# Shaping an antibody against a Methanoculleus PBS lyase

The starting design is an antibody Fv, a pair of heavy-chain and light-chain variable domains, set against the helices of a PBS lyase from Methanoculleus, possibly just one domain of that protein. Every structure and binding outcome here is a computer prediction, with nothing measured.

Target: MPTIDEIDTMRDARDVDGLIRALADPDEFVRSQAALSLGTLADPRAEEPLARVKSEDPSASVREAAATAHRWVVGRLREIEATR

Starting design: VH: QVQLQQSGPEVVKPGASVKMSCKASGYTFDDYPMHWVRQKPGQGLDWIGYIFPGDGDTDYDEKFKGKATLTSDTSTSTAYMELSSLRSEDTAVYYCARLDFNLAFFQTFAYWGQGTLVTVSS VL: DIVMTQSPDSLAVSLGERVTMNCKSSQSLYYSYYSSSPLAWYQQKPGQSPKLLIYWASTRASGVPDRFSGSGSGTDFTLTISSVQAEDVAVYYCQQQYSSYTFGGGTKLEIK

The two are predicted to dock like this:
């Protein structure tokens, strides 16, 4: 199970798949920090996992983090599309 | 600079409803949830809930479900809270607040409105 | 739900004294081999809204004087004011950032 420092390391290394796996961590703080980290990376692979966590996570703070991160990812995808 | 400007004080009778506002400036209103916090006289801080502006998604602490209703108007960058079926124990200052995502990995409330005093008296 | 308990409820000290106040969580907030936890401290001066002082248990927010320090991890946390000033009269709240945005009951600081 990743710790908070491992989440920071994954984000700095752009380990999107590792952060997506951390969205399923039993520790709700790990899940929320993984969600926010995915949001800052804004990789398209995170859109579906973040949308799922936003609607299904039992923790209010995790749902909020995932919804915020999801909006950042979607906003970045729209920005890329607009520059074509 | 992030600023949250709340509506003025309200004095109401038991059983009434009140709707207060929180106007945001200095950031993109739609990109961040707006939180609400209650403080009863001489007491601590109780988290009420949040709203995501634009799509209107909300989440509430259990004790405020049915009491508080959160809405927003993205065209005016304004969040609203309506409190229903007011009782004397609902007398409090109500704050809007926003997280600072520069401190994001800790989800801290860095930005607060000045508060709206609601007084419920017969 | 995580319960945050602050002590003492109030204290009164002389200018320049060192003050400590405590915050205890009902569950451990510690998740790594590092000695840090998702815990914030807020200052609320009379008639004002709360202001962030400390986050991540010990990191001072921008513009917060060096006399304020936070410490602790897991379940037990301390806010220390090394030399109390007149402008430090306030209620101090801790807040866990682990789930559901839970605040402590506050510690009121007064000057004798």
């Amino acid at each position: 199970m990743p710790t908070i420092d491992e989440i920071d390391t994954m984000r700095d290394a752009r380990d999107v798949d590792g952060l997506i796996r951390a969205l399923a961590d039993p520790d709700e703080f790990v899940r929320s920090q993984a969600a926010l980290s995915l949001g800052t990376l804004a990789d398209p692979r995170a859109e579906e996992p973040l949308a799922r966590v936003k609607s299904e996570d039992p923790s209010a703070s995790v749902r909020e983090a995932a919804a915020t991160a999801h909006r950042w990812v979607v906003g970045r995808l729209r920005e890329i599309e607009a520059t074509r | 600079q992030v600023q949250l400007q709340q509506s003025g004080p309200e004095v109401v009778k038991p059983g009434a409803s009140v709707k207060m506002s929180c106007k945001a400036s200095g950031y993109t209103f739609d990109d961040y949830p707006m939180h609400w916090v209650r403080q009863k006289p001489g007491q601590g801080l109780d988290w009420i809930g949040y709203i995501f502006p634009g799509d209107g998604d909300t989440d509430y602490d259990e004790k405020f479900k049915g009491k508080a209703t959160l809405t927003s108007d993205t065209s005016t960058s304004t969040a609203y809270m309506e409190l229903s079926s007011l009782r004397s124990e609902d007398t409090a200052v109500y704050y809007c607040a926003r997280l600072d995502f520069n401190l994001a990995f800790f989800q801290t409330f860095a930005y607060w409105g000045q508060g709206t005093l609601v007084t419920v008296s017969s | 739900d995580i319960v945050m308990t602050q002590s003492p409820d109030s204290l009164a000290v002389s200018l320049g004294e060192r003050v400590t106040m405590n915050c205890k969580s009902s569950q451990s907030l510690y998740y790594s081999y590092y000695s840090s936890s998702p815990l914030a401290w807020y200052q609320q001066k009379p008639g004002q809204s709360p202001k962030l002082l400390i986050y991540w248990a010990s990191t001072r927010a921008s513009g917060v004087p060096d006399r304020f320090s936070g410490s602790g991890s897991g379940t037990d946390f301390t806010l220390t004011i090394s030399s109390v000033q007149a402008e430090d009269v306030a209620v101090y709240y801790c807040q866990q950032q682990y789930s559901s945005y839970t605040f402590g009951g506050g510690t009121k600081l007064e000057i004798k």

Numbering runs sequentially along each chain, without an antibody scheme. Heavy-chain P33, H35 and Y50 and light-chain Y101 surround the target's E64. Heavy-chain F101 lies against target L36, T68 and W72, while heavy-chain D55 and D59 form salt bridges with target R71 and R63. The light chain also covers the target's D27, E28 and F29.

Each design is compared with the best so far, called the reference.

## Around the target's E64 helix and E28

The first design swaps F to Y at heavy-chain position 52 and Q to N at heavy-chain position 107, and is predicted to weaken binding. F52 rests against target E64, A67, T68 and R71, while Q107 only grazes the target. An added hydroxyl might fit poorly there, but the new complex cannot be placed reliably, so the cause stays open.

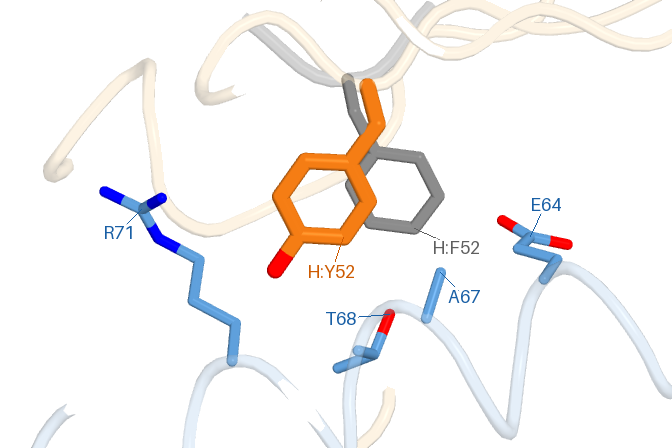
Heavy-chain F to Y at position 52 beside target E64, A67, T68 and R71, with the old side chain gray, the new one orange and target residues blue. In every panel, a dashed line is a polar contact in that particular model; only those that persist from model to model count as bonds in the text.

Swapping S to G at light-chain position 99, in CDR-L3, leaves predicted binding about the same. Serine hydrogen-bonds to target E28, whereas glycine uses its backbone to bond with E28, S59 and S61. These bonds may offset the missing side chain and the loss of heavy-chain D55's salt bridge to target R71.

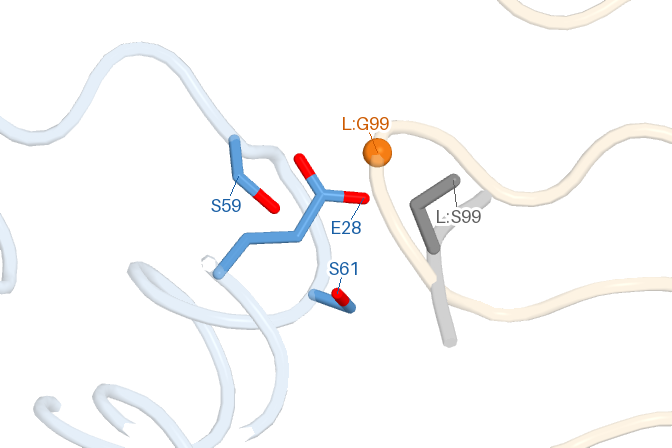
Light-chain S to G at position 99, with target E28, S59 and S61.

Next come three heavy-chain swaps: Y to F at position 50, F to W at 105 and F to V at 106. Predicted binding hardly moves. In the reference, Y50 hydrogen-bonds to the backbone of target E64, F105 meets R11 and Q33, and F106 skims Q33. With no dependable pose for the variant, this is weak evidence that the swaps are tolerated.

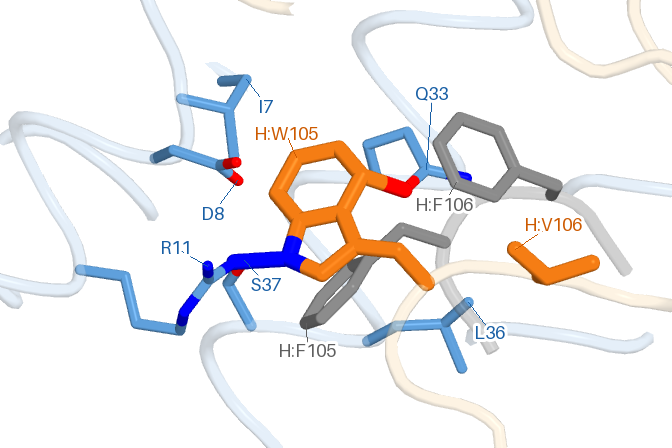
Heavy-chain F to W at position 105 and F to V at 106, near target R11, Q33, L36 and S37.

Combining Y to G at heavy-chain position 50 with P to V at light-chain position 38 is predicted to weaken binding. Glycine removes the ring lying against target E64, and valine replaces a proline that touches target F29. Either could matter, and the new pose is too uncertain to say. The starting design remains the reference.

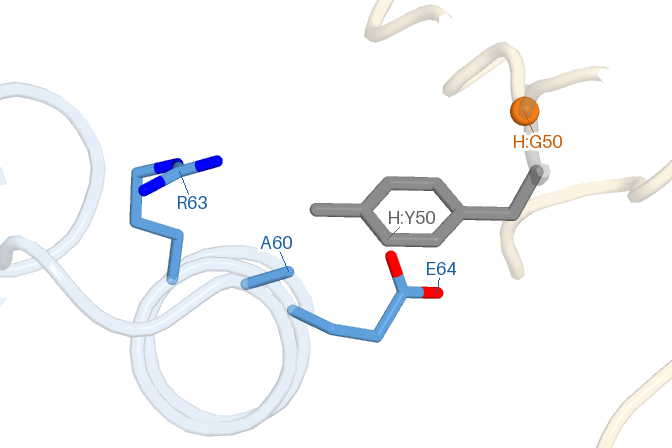
Heavy-chain Y to G at position 50, with target A60, R63 and E64.

A lone swap in CDR-H3, L to R at heavy-chain position 99, is predicted to strengthen binding. Leucine scarcely reaches target E64, but the longer, positively charged arginine forms a salt bridge with it, the likely source of the gain. Light-chain Y31 also picks up a hydrogen bond to target D8. This design becomes the reference.

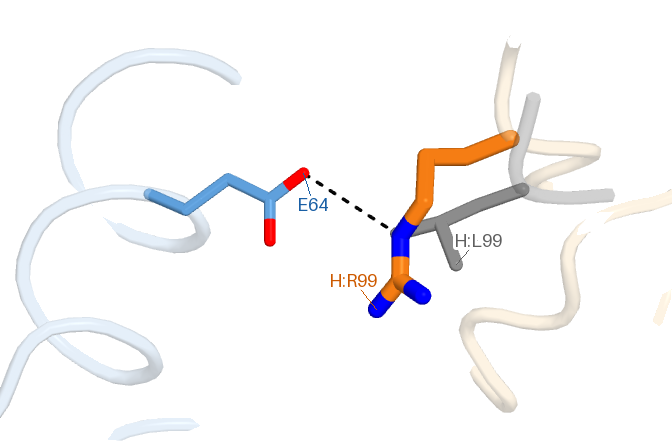
Heavy-chain L to R at position 99, with target E64.

With P to G at heavy-chain position 33 and Y to W at light-chain position 101, binding is predicted to strengthen greatly. Both sites give up close contact with target E64, and the tryptophan settles against A60 and S61. Meanwhile heavy-chain D30 gains a salt bridge to target R71, and heavy-chain D31 contacts T68 and R71. Removing proline may let CDR-H1 sit closer, though the swaps' contributions cannot be separated. Both carry forward.

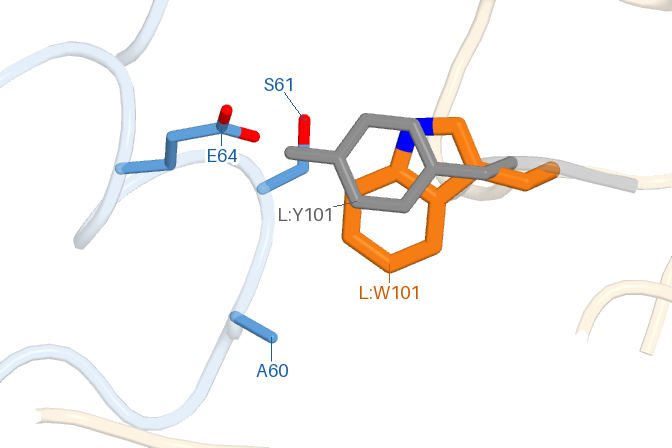
Light-chain Y to W at position 101, with target A60, S61 and E64.

## CDR-L1 and the heavy-chain loops

Two light-chain swaps, Y to I at position 30 and P to L at 38, make little difference to predicted binding. Position 30 has no lasting target contact either way, and leucine takes over proline's contact with target F29. Light-chain W56 lets go of F29 while light-chain Y31 reaches target V30, perhaps an even trade.

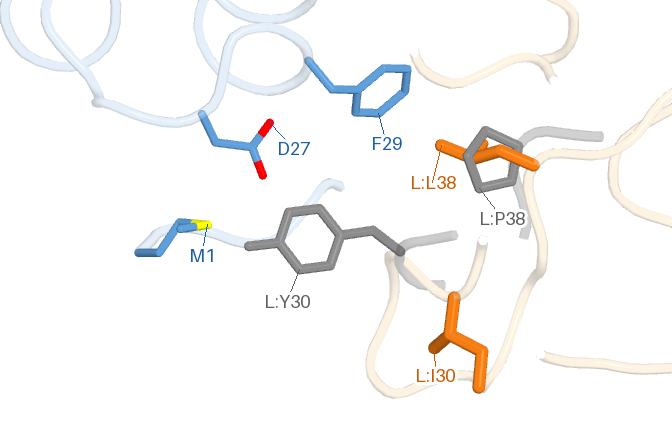
Light-chain P to L at position 38 and Y to I at 30, with target M1, D27 and F29.

Swapping Y to L at heavy-chain position 32 and Y to W at heavy-chain position 50 is predicted to weaken binding sharply. Y32 lies against target T68 and W72 and hydrogen-bonds to W72, which leucine only brushes. W50 adds contact with target R63, but heavy-chain R99 loses a bond to S61 and heavy-chain F101 leaves E64 and A65. Lost aromatic contact, crowding by tryptophan, or both may be responsible.

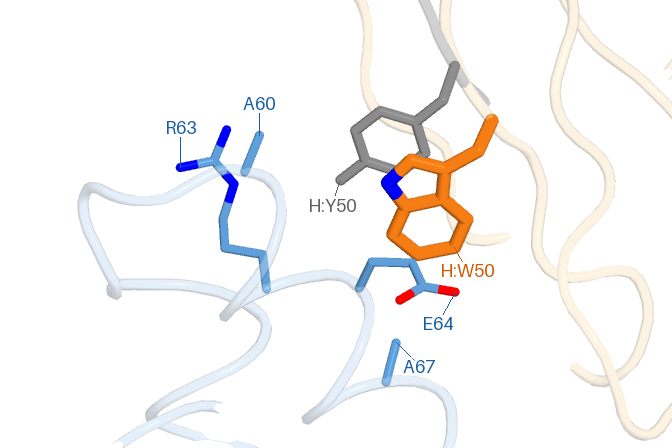
Heavy-chain Y to W at position 50, with target A60, R63, E64 and A67.

On its own, N to D at heavy-chain position 102 leaves predicted binding essentially unchanged. Neither side chain holds a contact with the target, so the added charge seems to have no partner. The reference stays.

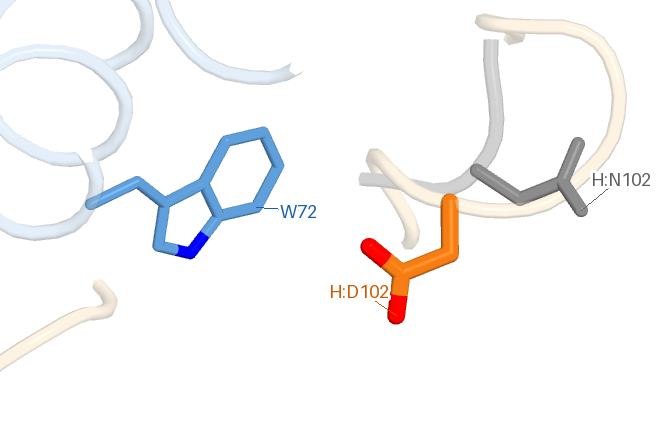
Heavy-chain N to D at position 102, with target W72.

The next design swaps G to Y at heavy-chain position 33 and F to K at heavy-chain position 52. It is predicted to weaken binding. Tyrosine gains contact with target E64 and A67, but lysine abandons the A67, T68 and R71 patch that phenylalanine covers. Heavy-chain D30 loses its salt bridge, and heavy-chain D31 and Y32 lose contacts with T68. Bulk at 33 may displace CDR-H1, and lysine seems ill suited to a spot beside an arginine.

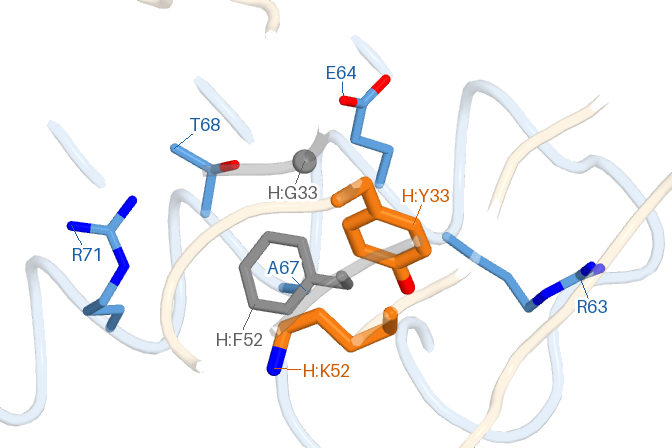
Heavy-chain F to K at position 52 and G to Y at 33, with target E64, A67, T68 and R71.

Y to E at heavy-chain position 50, together with Y to H at light-chain position 30 and Y to R at light-chain position 34, is predicted to weaken binding severely. The new glutamate puts negative charge beside target E64, and heavy-chain D57 loses its salt bridge to R63. Light-chain 30 stays out of contact, while 34 shifts from grazing target D5 to touching I4. Repulsion is the likeliest explanation, although no design isolates it.

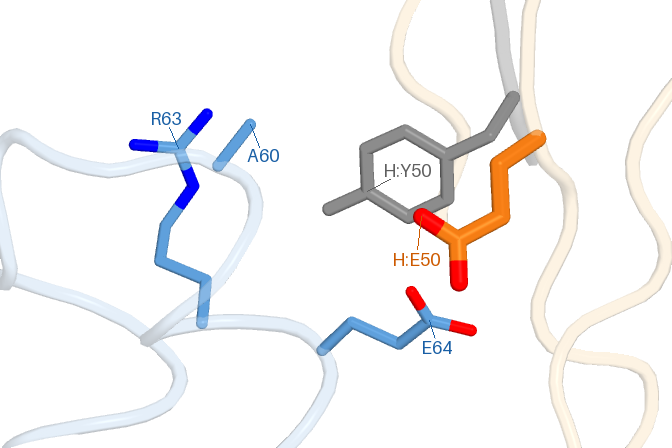
Heavy-chain Y to E at position 50, with target A60, R63 and E64.

## CDR-H3 and the rim of the interface

Another design combines N to D at heavy-chain position 102, F to A at heavy-chain position 106 and S to K at light-chain position 35. Binding is predicted to strengthen. None of the old residues holds a target contact, nor does A106, while D102 just reaches target W72 and K35 just reaches D8. Light-chain Y34 gains contact with target D5, and light-chain S99 bonds to E28. These small shifts do not clearly explain the gain, and D102 alone was neutral. All three swaps enter the reference.

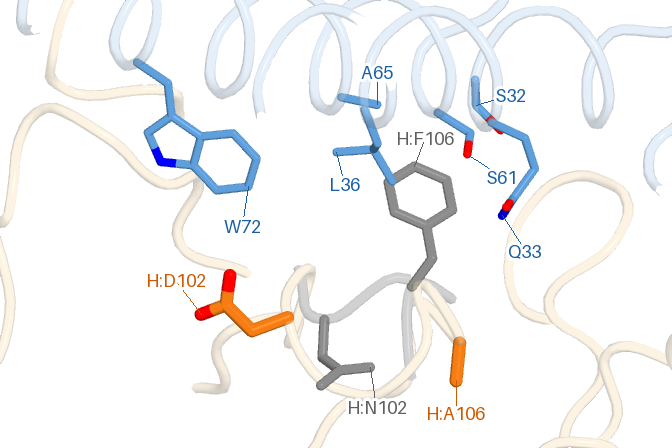
Heavy-chain F to A at position 106 and N to D at 102, with target S32, Q33, L36 and W72.

Predicted binding holds level after swapping S to A at light-chain position 99. Alanine gives up the hydrogen bond to target E28 and makes only faint contact. As with glycine, the serine hydroxyl appears dispensable.

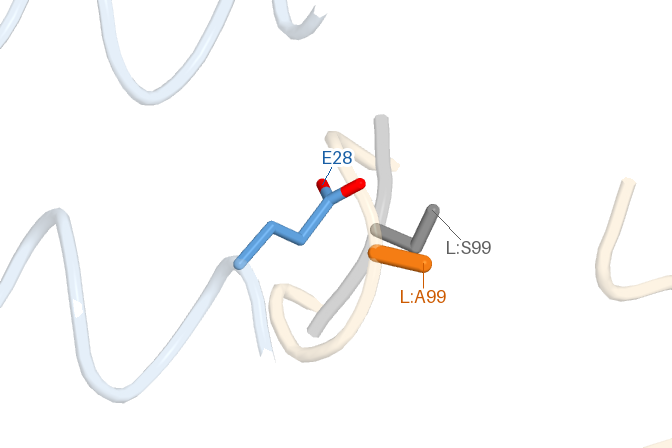
Light-chain S to A at position 99, with target E28.

Swapping D to W at heavy-chain position 31 and F to N at heavy-chain position 101 is predicted to weaken binding. Tryptophan spreads over target R71, W72 and G75 but forfeits the salt bridge to R71. Asparagine hydrogen-bonds to T68 yet misses E64 and A65, which phenylalanine covers. Heavy-chain F105 also loses its hold on target R11, Q33 and L36. The new contacts apparently fail to repay these losses.

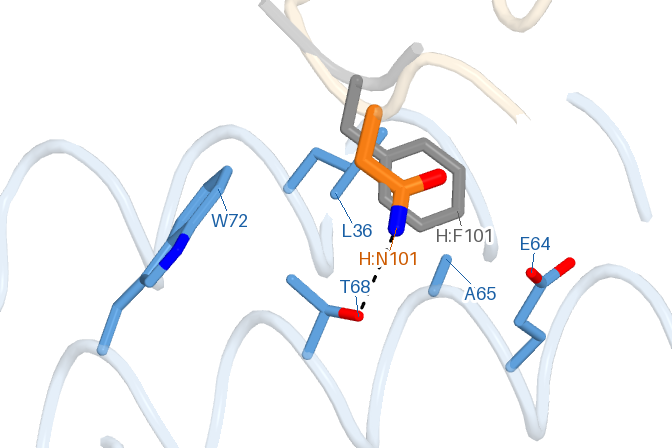
Heavy-chain F to N at position 101, with target L36, E64, A65, T68 and W72.

F to Y at heavy-chain position 105, paired with K to M at light-chain position 35, has no clear effect on predicted binding. Tyrosine keeps the contacts with target R11, Q33 and L36, and trades close contact with S37 and T40 for a hydrogen bond to T40. Methionine drops the faint touch on target D8, suggesting that lysine's charge is not essential.

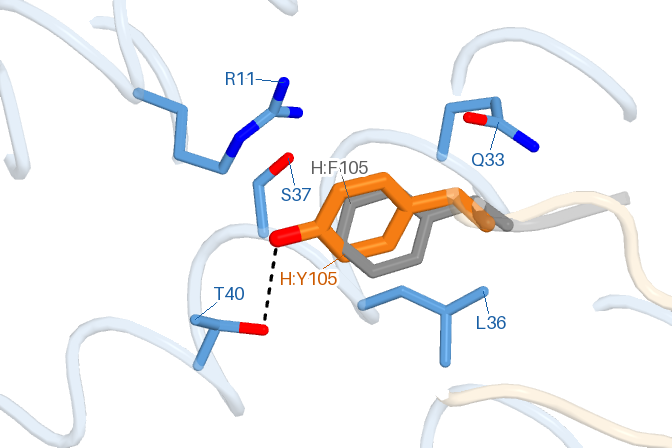
Heavy-chain F to Y at position 105, with target R11, Q33, L36, S37 and T40.

## What the target wants

The best design carries heavy-chain G33, R99, D102 and A106 with light-chain K35 and W101. It has a confidently modelled interface and is predicted to bind far more strongly than the start.

Final design: VH: QVQLQQSGPEVVKPGASVKMSCKASGYTFDDYGMHWVRQKPGQGLDWIGYIFPGDGDTDYDEKFKGKATLTSDTSTSTAYMELSSLRSEDTAVYYCARRDFDLAFAQTFAYWGQGTLVTVSS VL: DIVMTQSPDSLAVSLGERVTMNCKSSQSLYYSYYKSSPLAWYQQKPGQSPKLLIYWASTRASGVPDRFSGSGSGTDFTLTISSVQAEDVAVYYCQQQYSSWTFGGGTKLEIK

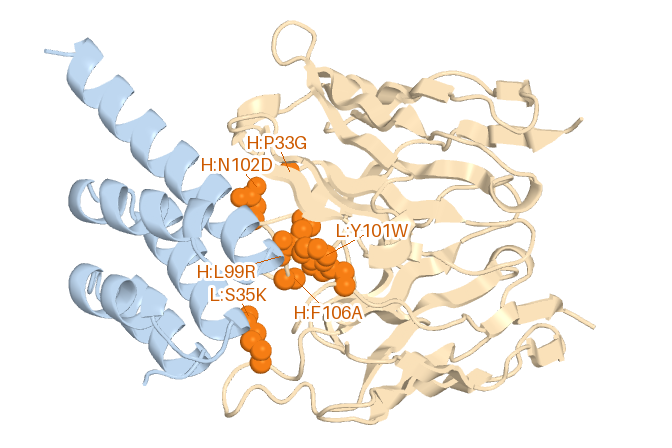
The final complex, with the target pale blue, the binder pale orange and side chains that differ from the start as orange spheres.

The predictions favor matching the charges along the target's E64 helix. Heavy-chain R99 pairs with E64, the only gain traced to a single swap. Heavy-chain D30 and D31 meet target R71, and heavy-chain D57 and D59 meet R63.

They also favor aromatic rings at heavy-chain 32, 50, 52 and 101, covering the target from E64 to W72, and at heavy-chain 105 near R11 and L36. Glycine at heavy-chain 33 is favored in combination with tryptophan at light-chain 101. Light-chain 99 accepts several small residues, and light-chain 35 appears forgiving.

The changes to avoid, all inferred from combined swaps, are negative charge beside target E64, glycine or tryptophan at heavy-chain 50, bulk at heavy-chain 33, and replacing the rings at heavy-chain 32, 52 or 101 with smaller or more polar side chains.